User: My starting design is an 89-residue minibinder against a protein tyrosine phosphatase from Xanthomonadales.

Target: MIKTSQSHPLQIAELPIGNNGGAVGITFAPGKQQANARTGSWNRDIDTDLATICSWGASHLVSLIEPWEFEELQISELPNRATLFGLQWHGLPIADGAAPDAGFLLAWSTLGPSLSKALLGGKKVVIHCKGGLGRAGTVACMLLIDSGAITTQNDVIREVRRVRPGALETLEQENFVLNWGTKF

Starting design: SLTLSQEVMALMREAGEFVASGGLSKELYKKLYKIMDEVAKRAAGSALYKAFGINFLQYLIIEAKKLGTKLAKKIIKRAEELIEELQSN

This is the structural model for those sequences.
């Protein structure tokens, strides 16, 4: 069974932040092409999925897949198309199954506080990886902690898994989140 | 056996570690300047890697603005020139 953006509209798992309508959205890779996946084959359309993200109200799109995954999933146009849709695109690669590394955290020292401020001010941010589970779940936890929306790391993981079952796929990702926010 | 994507990402990480080292010496400035040029050169052949390169240069500008030194201003000016070049091609 081939699944498309029309037959299976992009699902955005929503995590509200603050009292002004801000939210983090978790989803899988917009527009992805995936043959013989466990759930079937995906033949998605980038523009259709970006329209869904915009209709949800996002102002930012954060891609956590590595550059070669853009090629593997046949979505190398996604950053340029996102910009044409008026989204602020950010590429912050994380290796599949891994936690954020030093390169990610360098970018996060600027982007993380900016996104937290935007979220508390009522903006919406979509975060994606390949499957919308491990890497995206990890970064969603970071934003919930950074923004003060959820104050304990175990509660954050539980809430993210409630809206996106299976989020945080590895012990490395869980341990990273459990240690994130020692600055609180 | 690095691909182009791996090479660009390695250069971006190297530059980030230098900026994160807590200052911008003359030695770091020269090395970072070379890294910025190499990232932009390798990114120019692909719309995808242009997007990553522009992202990197934008973050570098923001971090360099925090320093406020003459060397940091030179980094900012060069990064802005490279962004413009990548966007115009």
């Amino acid at each position: 069974m081939i699944k498309t953006s029309q037959s299976h509209p992009l699902q955005i798992a929503e995590l509200p932040i603050g009292n002004n309508g801000g939210a983090v959205g978790i989803t899988f890779a917009p527009g992805k092409q995936q043959a013989n996946a466990r759930t079937g084959s995906w033949n998605r359309d980038i523009d259709t999925d970006l329209a869904t993200i915009c209709s949800w109200g996002a102002s930012h799109l954060v891609s956590l897949i590595e550059p070669w995954e853009f090629e593997e999933l046949q979505i190398s146009e996604l950053p340029n198309r996102a910009t044409l849709f008026g989204l602020q695109w950010h590429g912050l690669p994380i290796a599949d199954g891994a936690a954020p590394d030093a390169g990610f955290l360098l970018a996060w020292s600027t982007l993380g506080p900016s996104l937290s401020k935007a979220l508390l001010g009522g903006k919406k941010v979509v975060i994606h990886c390949k499957g919308g589970l491990g890497r995206a779940g990890t970064v969603a936890c970071m934003l919930l902690i950074d923004s003060g929306a959820i104050t304990t790391q175990n509660d954050v993981i539980r809430e993210v898994r409630r809206v996106r079952p299976g989020a945080l796929e590895t012990l490395e990702q869980e341990n990273f989140v459990l240690n994130w926010g020692t600055k609180f | 056996s690095l691909t182009l994507s791996q090479e660009v990402m390695a250069l971006m990480r190297e530059a980030g570690e230098f900026v994160a080292s807590g200052g911008l010496s003359k030695e770091l400035y020269k090395k970072l300047y070379k890294i910025m040029d190499e990232v932009a050169k390798r990114a120019a052949g692909s719309a995808l890697y242009k997007a990553f390169g522009i992202n990197f240069l934008q973050y570098l500008i923001i971090e360099a603005k925090k320093l406020g030194t003459k060397l940091a201003k030179k980094i900012i000016k060069r990064a802005e020139e490279l962004i413009e070049e990548l966007q115009s091609n």

How does it sit?

Reply: All structures and binding outcomes here are computed, not measured. From binder helix 1, Ser5 and Met9 meet target Pro67, and Arg13 forms a salt bridge with target Asp101. Binder helix 3 runs from Leu48, against target Phe70 and Pro79, across the target strand carrying Trp89, to Glu63 beside target Thr110.

User: Is the mutant with Ala47→Ser, Leu48→Glu and Tyr59→Ala a stronger binder?

Reply: No, it is predicted to be far weaker, with no reliable placement on the target. Leu48 covered target Phe70 and Pro79, Tyr59 hydrogen-bonded to target His90, and Ala47 grazed target Asn80. A charge probably suits the greasy Phe70 patch poorly, but no single substitution can be blamed.

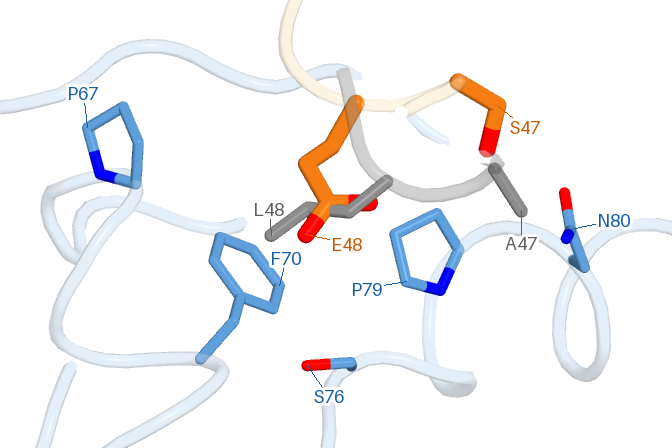
Leu48→Glu and Ala47→Ser near target Phe70, Pro79 and Asn80, with old side chains gray, new ones orange and target residues blue. Throughout, dashed lines are the polar contacts of just the one model drawn; the text goes by what most predictions agree on, which may be fewer bonds.

User: Which binds more strongly, Phe52→Val or the parent sequence?

Reply: The parent sequence, by a wide predicted margin. Phe52 nestles among target Pro67, Phe70, Trp89, Gly91 and Pro93. The mutant has no dependable binding mode, presumably because valine is too short to fill this hydrophobic pocket.

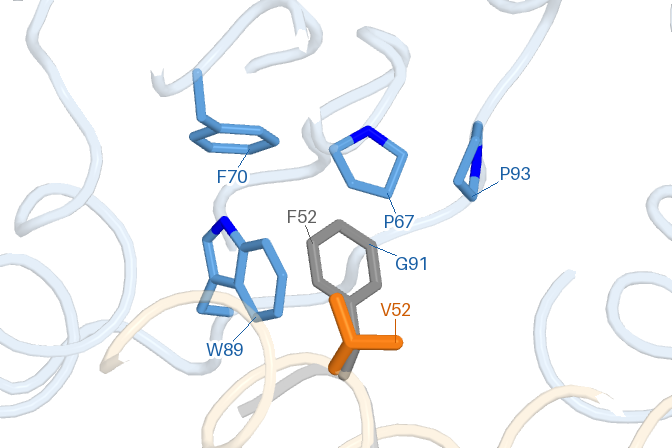
Phe52→Val among target Pro67, Phe70, Trp89 and Pro93.

User: Does Tyr59→Ala alone improve, impair or maintain binding?

Reply: It is expected to impair binding. Alanine touches target Leu106 and Ala107 but gives up the hydrogen bond to target His90. Binder Ser5, Leu48 and Glu63 also lose contacts, suggesting that tyrosine helps seat this version of the binder.

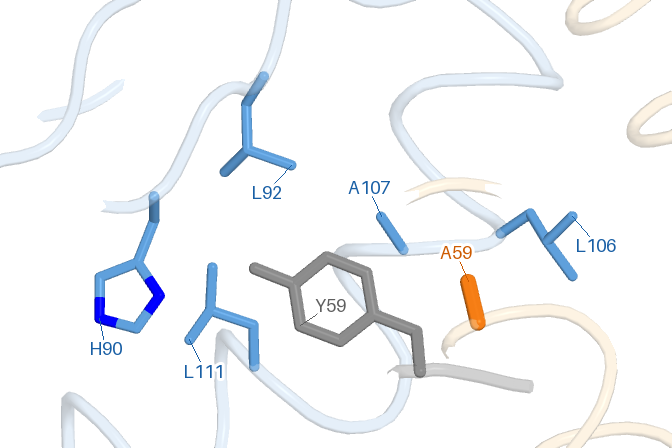
Tyr59→Ala near target His90, Leu106 and Ala107.

User: Would Glu63→Ala be a gain or a loss?

Reply: A predicted gain, and this mutant becomes the parent sequence. Glutamate hydrogen-bonded to target Ser109 and Thr110, whereas alanine just brushes target Leu106. Those bonds may not have repaid the cost of stripping water from a charged group.

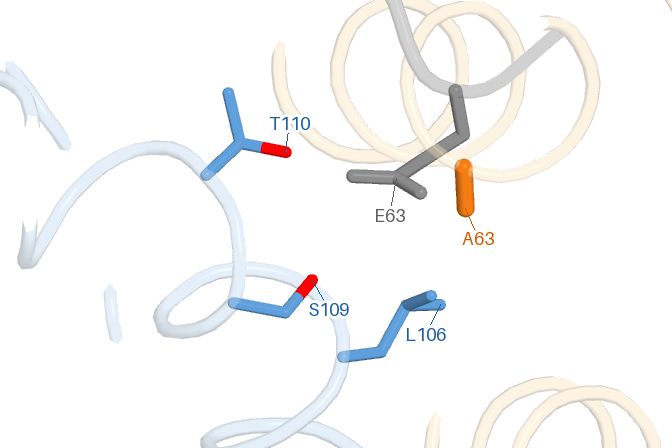
Glu63→Ala beside target Leu106, Ser109 and Thr110.

User: Does Tyr49→Phe make the binder less sticky?

Reply: Yes, less sticky in the prediction. Both rings lie against target Pro67, but phenylalanine lacks the hydroxyl that bonded to target Glu71, and binder Ser5 slips off target Trp68. The hydroxyl appears useful in this setting.

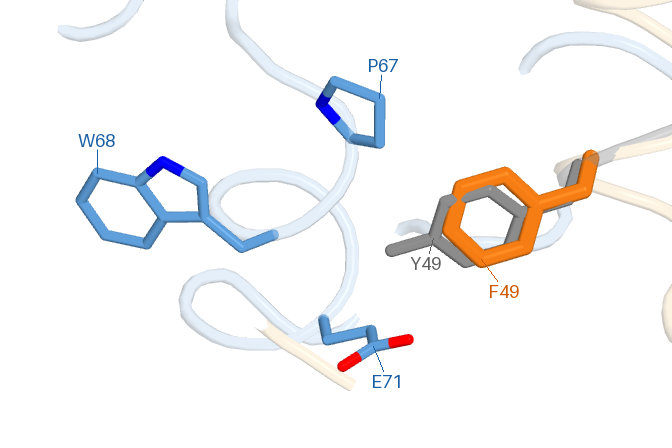
Tyr49→Phe beside target Pro67, Trp68 and Glu71.

User: Do Thr3→Ser, Tyr59→Ala and Ile62→Pro together make a stronger binder?

Reply: Yes, far stronger as modelled, and all three enter the parent sequence. Position 3 has no lasting target contact either way. Ala59 keeps target Ala107 but lets go of His90 and Leu111, while Pro62 meets target Thr110 as isoleucine did. Binder Met9 and Leu60 pick up target Glu66 and Leu106, respectively. Since Tyr59→Ala alone hurt earlier, its effect may depend on its neighbours or be outweighed here.

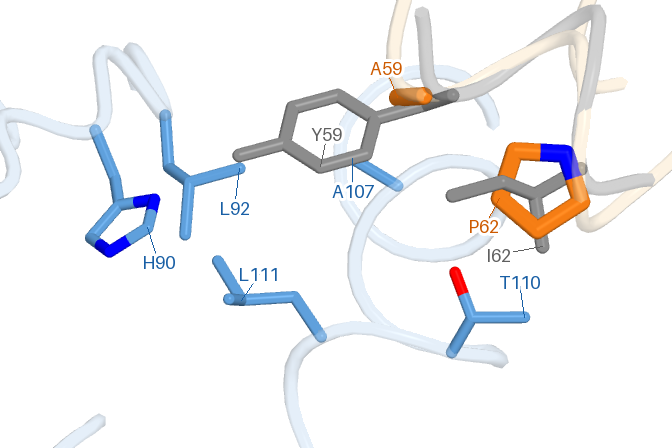
Tyr59→Ala and Ile62→Pro near target His90, Ala107 and Thr110.

User: How does the reversal Pro62→Ile rank against the parent sequence?

Reply: The parent sequence is predicted to bind far more strongly, which singles out proline as important. Either residue touches target Thr110, but with isoleucine, binder Met9 loses target Glu66 and binder Leu48 loses target Ser76, although binder Phe56 gains target Leu106. Proline can bend a helix, so it may work by adjusting the overall fit.

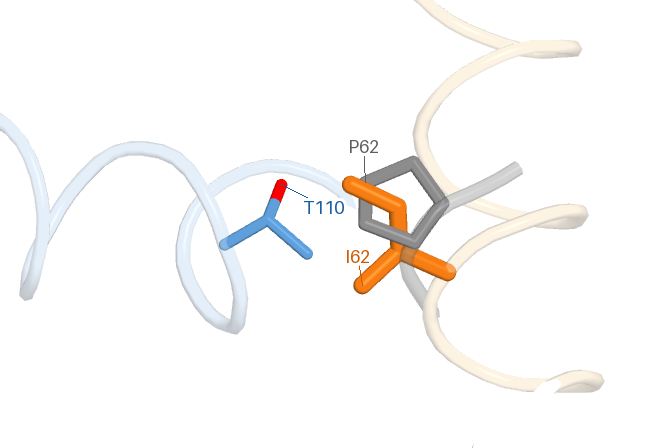
Pro62→Ile beside target Thr110.

User: What is your estimate for Gly16→Ala: improved, impaired or maintained?

Reply: Greatly impaired, according to the prediction. Glycine skims target Ala102, Gly103 and Leu106, and alanine presses against Ala102 and Leu106. Binder Ser1, Ser5 and Met9 lose contacts with target Glu71, Pro67 and Glu66, respectively, while binder Tyr49 regains a bond to Glu71 that the current parent sequence lacks. In this background, the added methyl may shift helix 1.

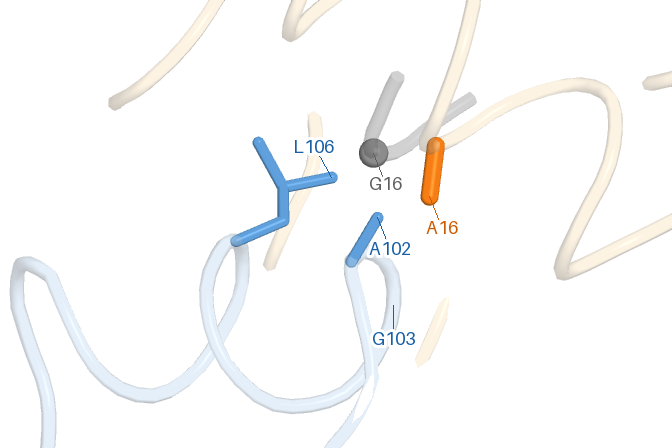
Gly16→Ala near target Ala102, Gly103 and Leu106.

User: Would Glu17→Phe, Leu48→Ile and Phe52→Val be a gain or a loss?

Reply: A large predicted loss, leaving no trustworthy docked arrangement. Glu17 only grazed target Ala102, Leu48 covered target Phe70, Ser76 and Pro79, and Phe52 filled the neighbouring pocket. Phe52→Val was very damaging alone and could suffice here, so the other substitutions cannot be judged.

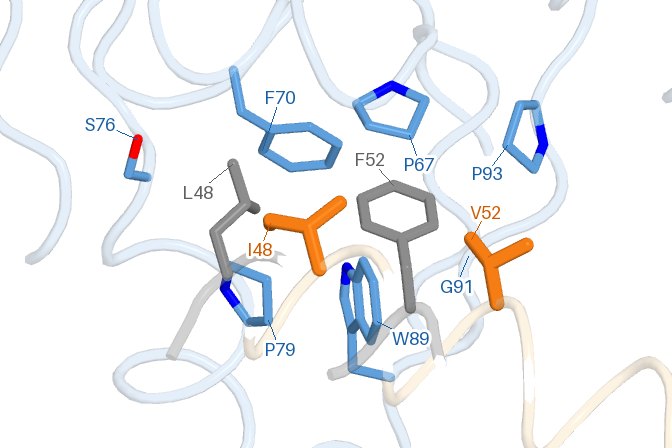
Leu48→Ile and Phe52→Val near target Phe70, Pro79 and Trp89.

User: With Leu48→Val, Tyr49→Met and Pro62→His, does the binder become less sticky?

Reply: Yes, it is computed to be much less sticky. Val48 trades target Pro79 for Pro67, Met49 stays on target Pro67, and His62 reaches target Ser109 as well as Thr110. The start of binder helix 1 loses contacts with target Trp68 and Glu71. Removing proline plausibly contributes, given the earlier reversal, but the effects are not separated.

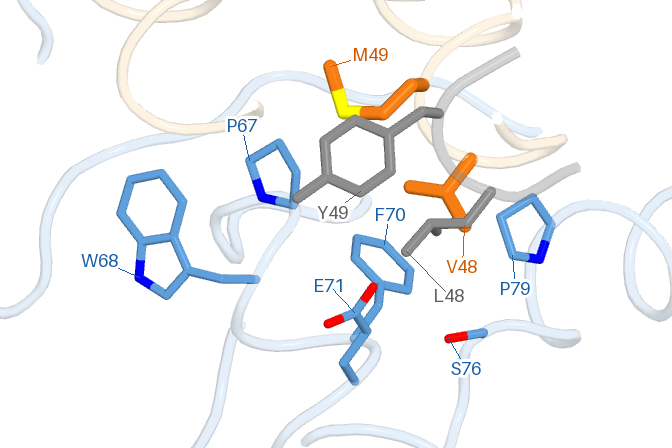
Leu48→Val and Tyr49→Met near target Pro67, Phe70 and Pro79.

User: I'm considering ordering Ala40→Ser. Does it bind better or worse than the parent sequence?

Reply: Worse; predicted binding drops sharply. Position 40, in binder helix 2, holds no target contact with either side chain, yet binder Ser1 and Met9 lose target Glu71 and Glu66. Direct contacts don't explain this. Serine favors helices less than alanine and might disturb the fold.

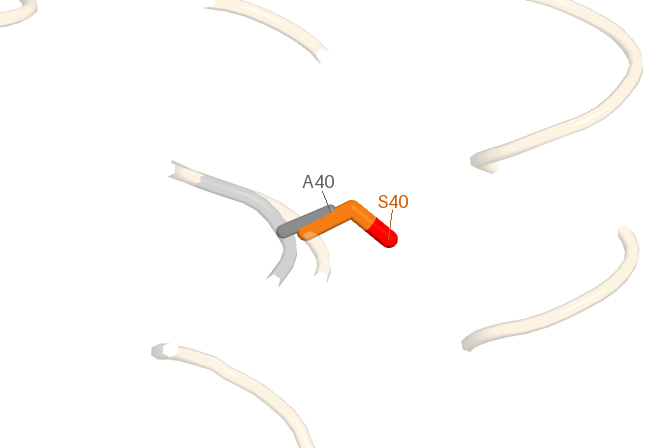
Ala40→Ser, with no target residue near enough to draw.

User: Is Gly16→Ala with Leu71→Lys a stronger binder?

Reply: No, it is modelled as far weaker. Position 71, in binder helix 4, has no stable target contact before or after. Ala16 again meets target Ala102 and Leu106, with the same helix 1 losses as Gly16→Ala alone, so this lysine apparently offers no remedy.

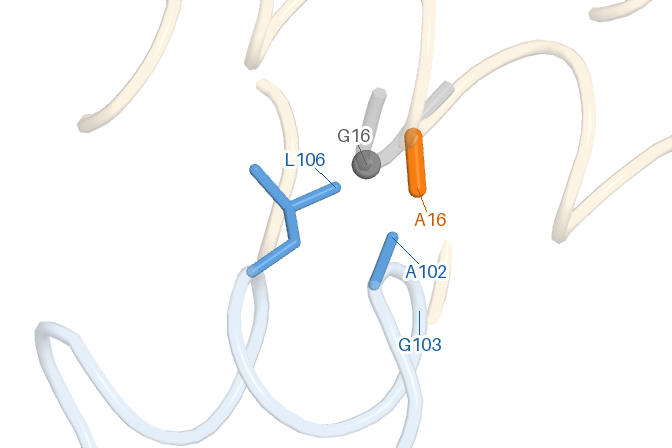
Gly16→Ala beside target Ala102, Gly103 and Leu106.

User: Rank the mutant with Ser1→Gln, Gly16→Ala and Val19→Ile against the parent sequence.

Reply: The parent sequence is far ahead in predicted binding. Gln1 loses the backbone hydrogen bond to target Glu71. Ala16 sits against target Ala102 and Leu106, while Ile19 scarcely reaches Leu106, where valine rested. Binder Arg13 gains a salt bridge to target Glu66, but binder Ser5, Met9 and Leu60 lose contacts. Helix 1 may again be displaced.

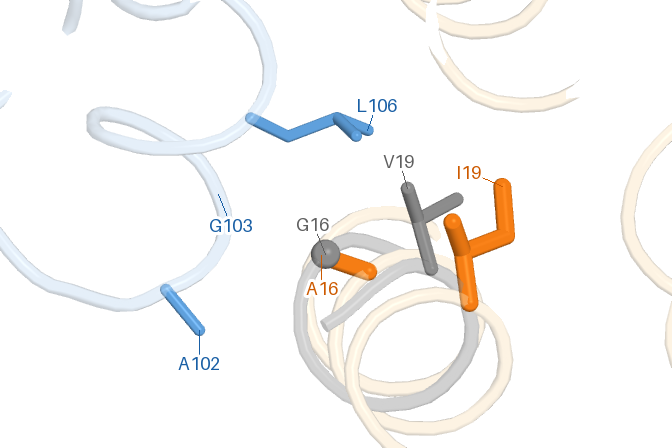
Gly16→Ala and Val19→Ile near target Ala102, Gly103 and Leu106.

User: Would Phe52→Thr with Asn55→Leu improve, impair or maintain binding?

Reply: It is expected to impair binding severely, and no convincing complex emerges. Threonine is small and polar for the Phe52 pocket. Asn55 lay against target Trp89 and hydrogen-bonded to the backbone of target Gly91, which a leucine side chain cannot do. Either substitution could be responsible.

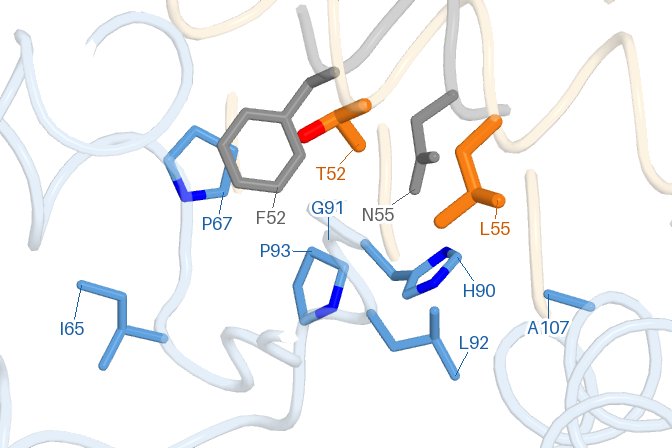
Phe52→Thr and Asn55→Leu near target Pro67, His90, Gly91 and Pro93.

User: Is Gly16→Ala with Leu24→Lys a gain or a loss?

Reply: A gain in predicted binding, and both substitutions are kept. Ala16 now rests on target Ala102 without Leu106. Binder Val8 gains target Pro67 and binder Met12 gains target Pro93 and Gly103, though binder Leu60 leaves target Leu106. Position 24, in a binder loop, makes no persistent target contact as either residue. Because Gly16→Ala alone did badly, Lys24 makes the difference, perhaps by letting helix 1 settle differently. Its effect without Ala16 is unknown.

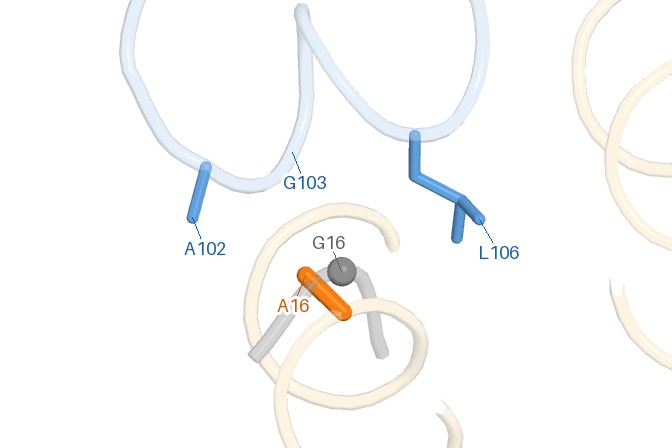
Gly16→Ala with target Ala102, Gly103 and Leu106.

User: Which design is best overall?

Reply: This last mutant, predicted to bind far better than the start, with a confidently modelled interface. It carries Thr3→Ser, Gly16→Ala, Leu24→Lys, Tyr59→Ala, Ile62→Pro and Glu63→Ala.

Final design: SLSLSQEVMALMREAAEFVASGGKSKELYKKLYKIMDEVAKRAAGSALYKAFGINFLQALIPAAKKLGTKLAKKIIKRAEELIEELQSN

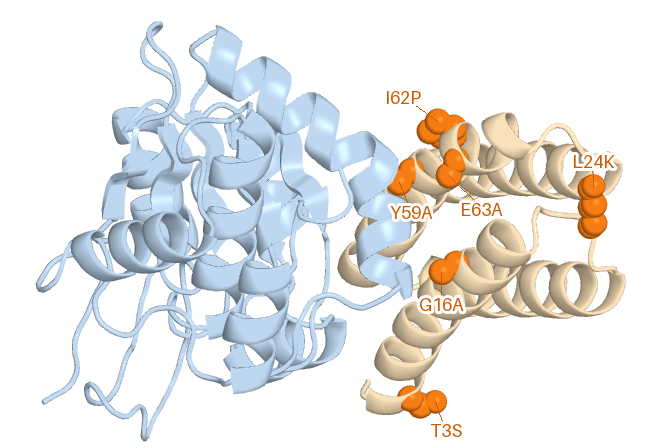
The final complex, with the target pale blue, the binder pale orange and side chains that differ from the start as orange spheres.

User: What does this target want from a binder?

Reply: The predictions favor a hydrophobic centre on binder helix 3: a large aromatic at 52, between target Pro67, Phe70 and Trp89, and probably leucine at 48, though that position changes only in combinations. Polar partners flank it, with Tyr49 bonding to target Glu71 and Asn55 to the target's strand backbone.

Against target Leu106, Ala107 and Thr110, they favor compact, uncharged residues: proline at 62, alanine at 63 and, in that company, alanine at 59. They also favor helix 1 lying along the target from Trp68 to Leu106, with binder Ala16 accepted only alongside Lys24 among these mutants.

They argue against shrinking Phe52, removing the Tyr49 hydroxyl, replacing Pro62, keeping glutamate at 63, or putting serine at 40, even though that position lies away from the interface.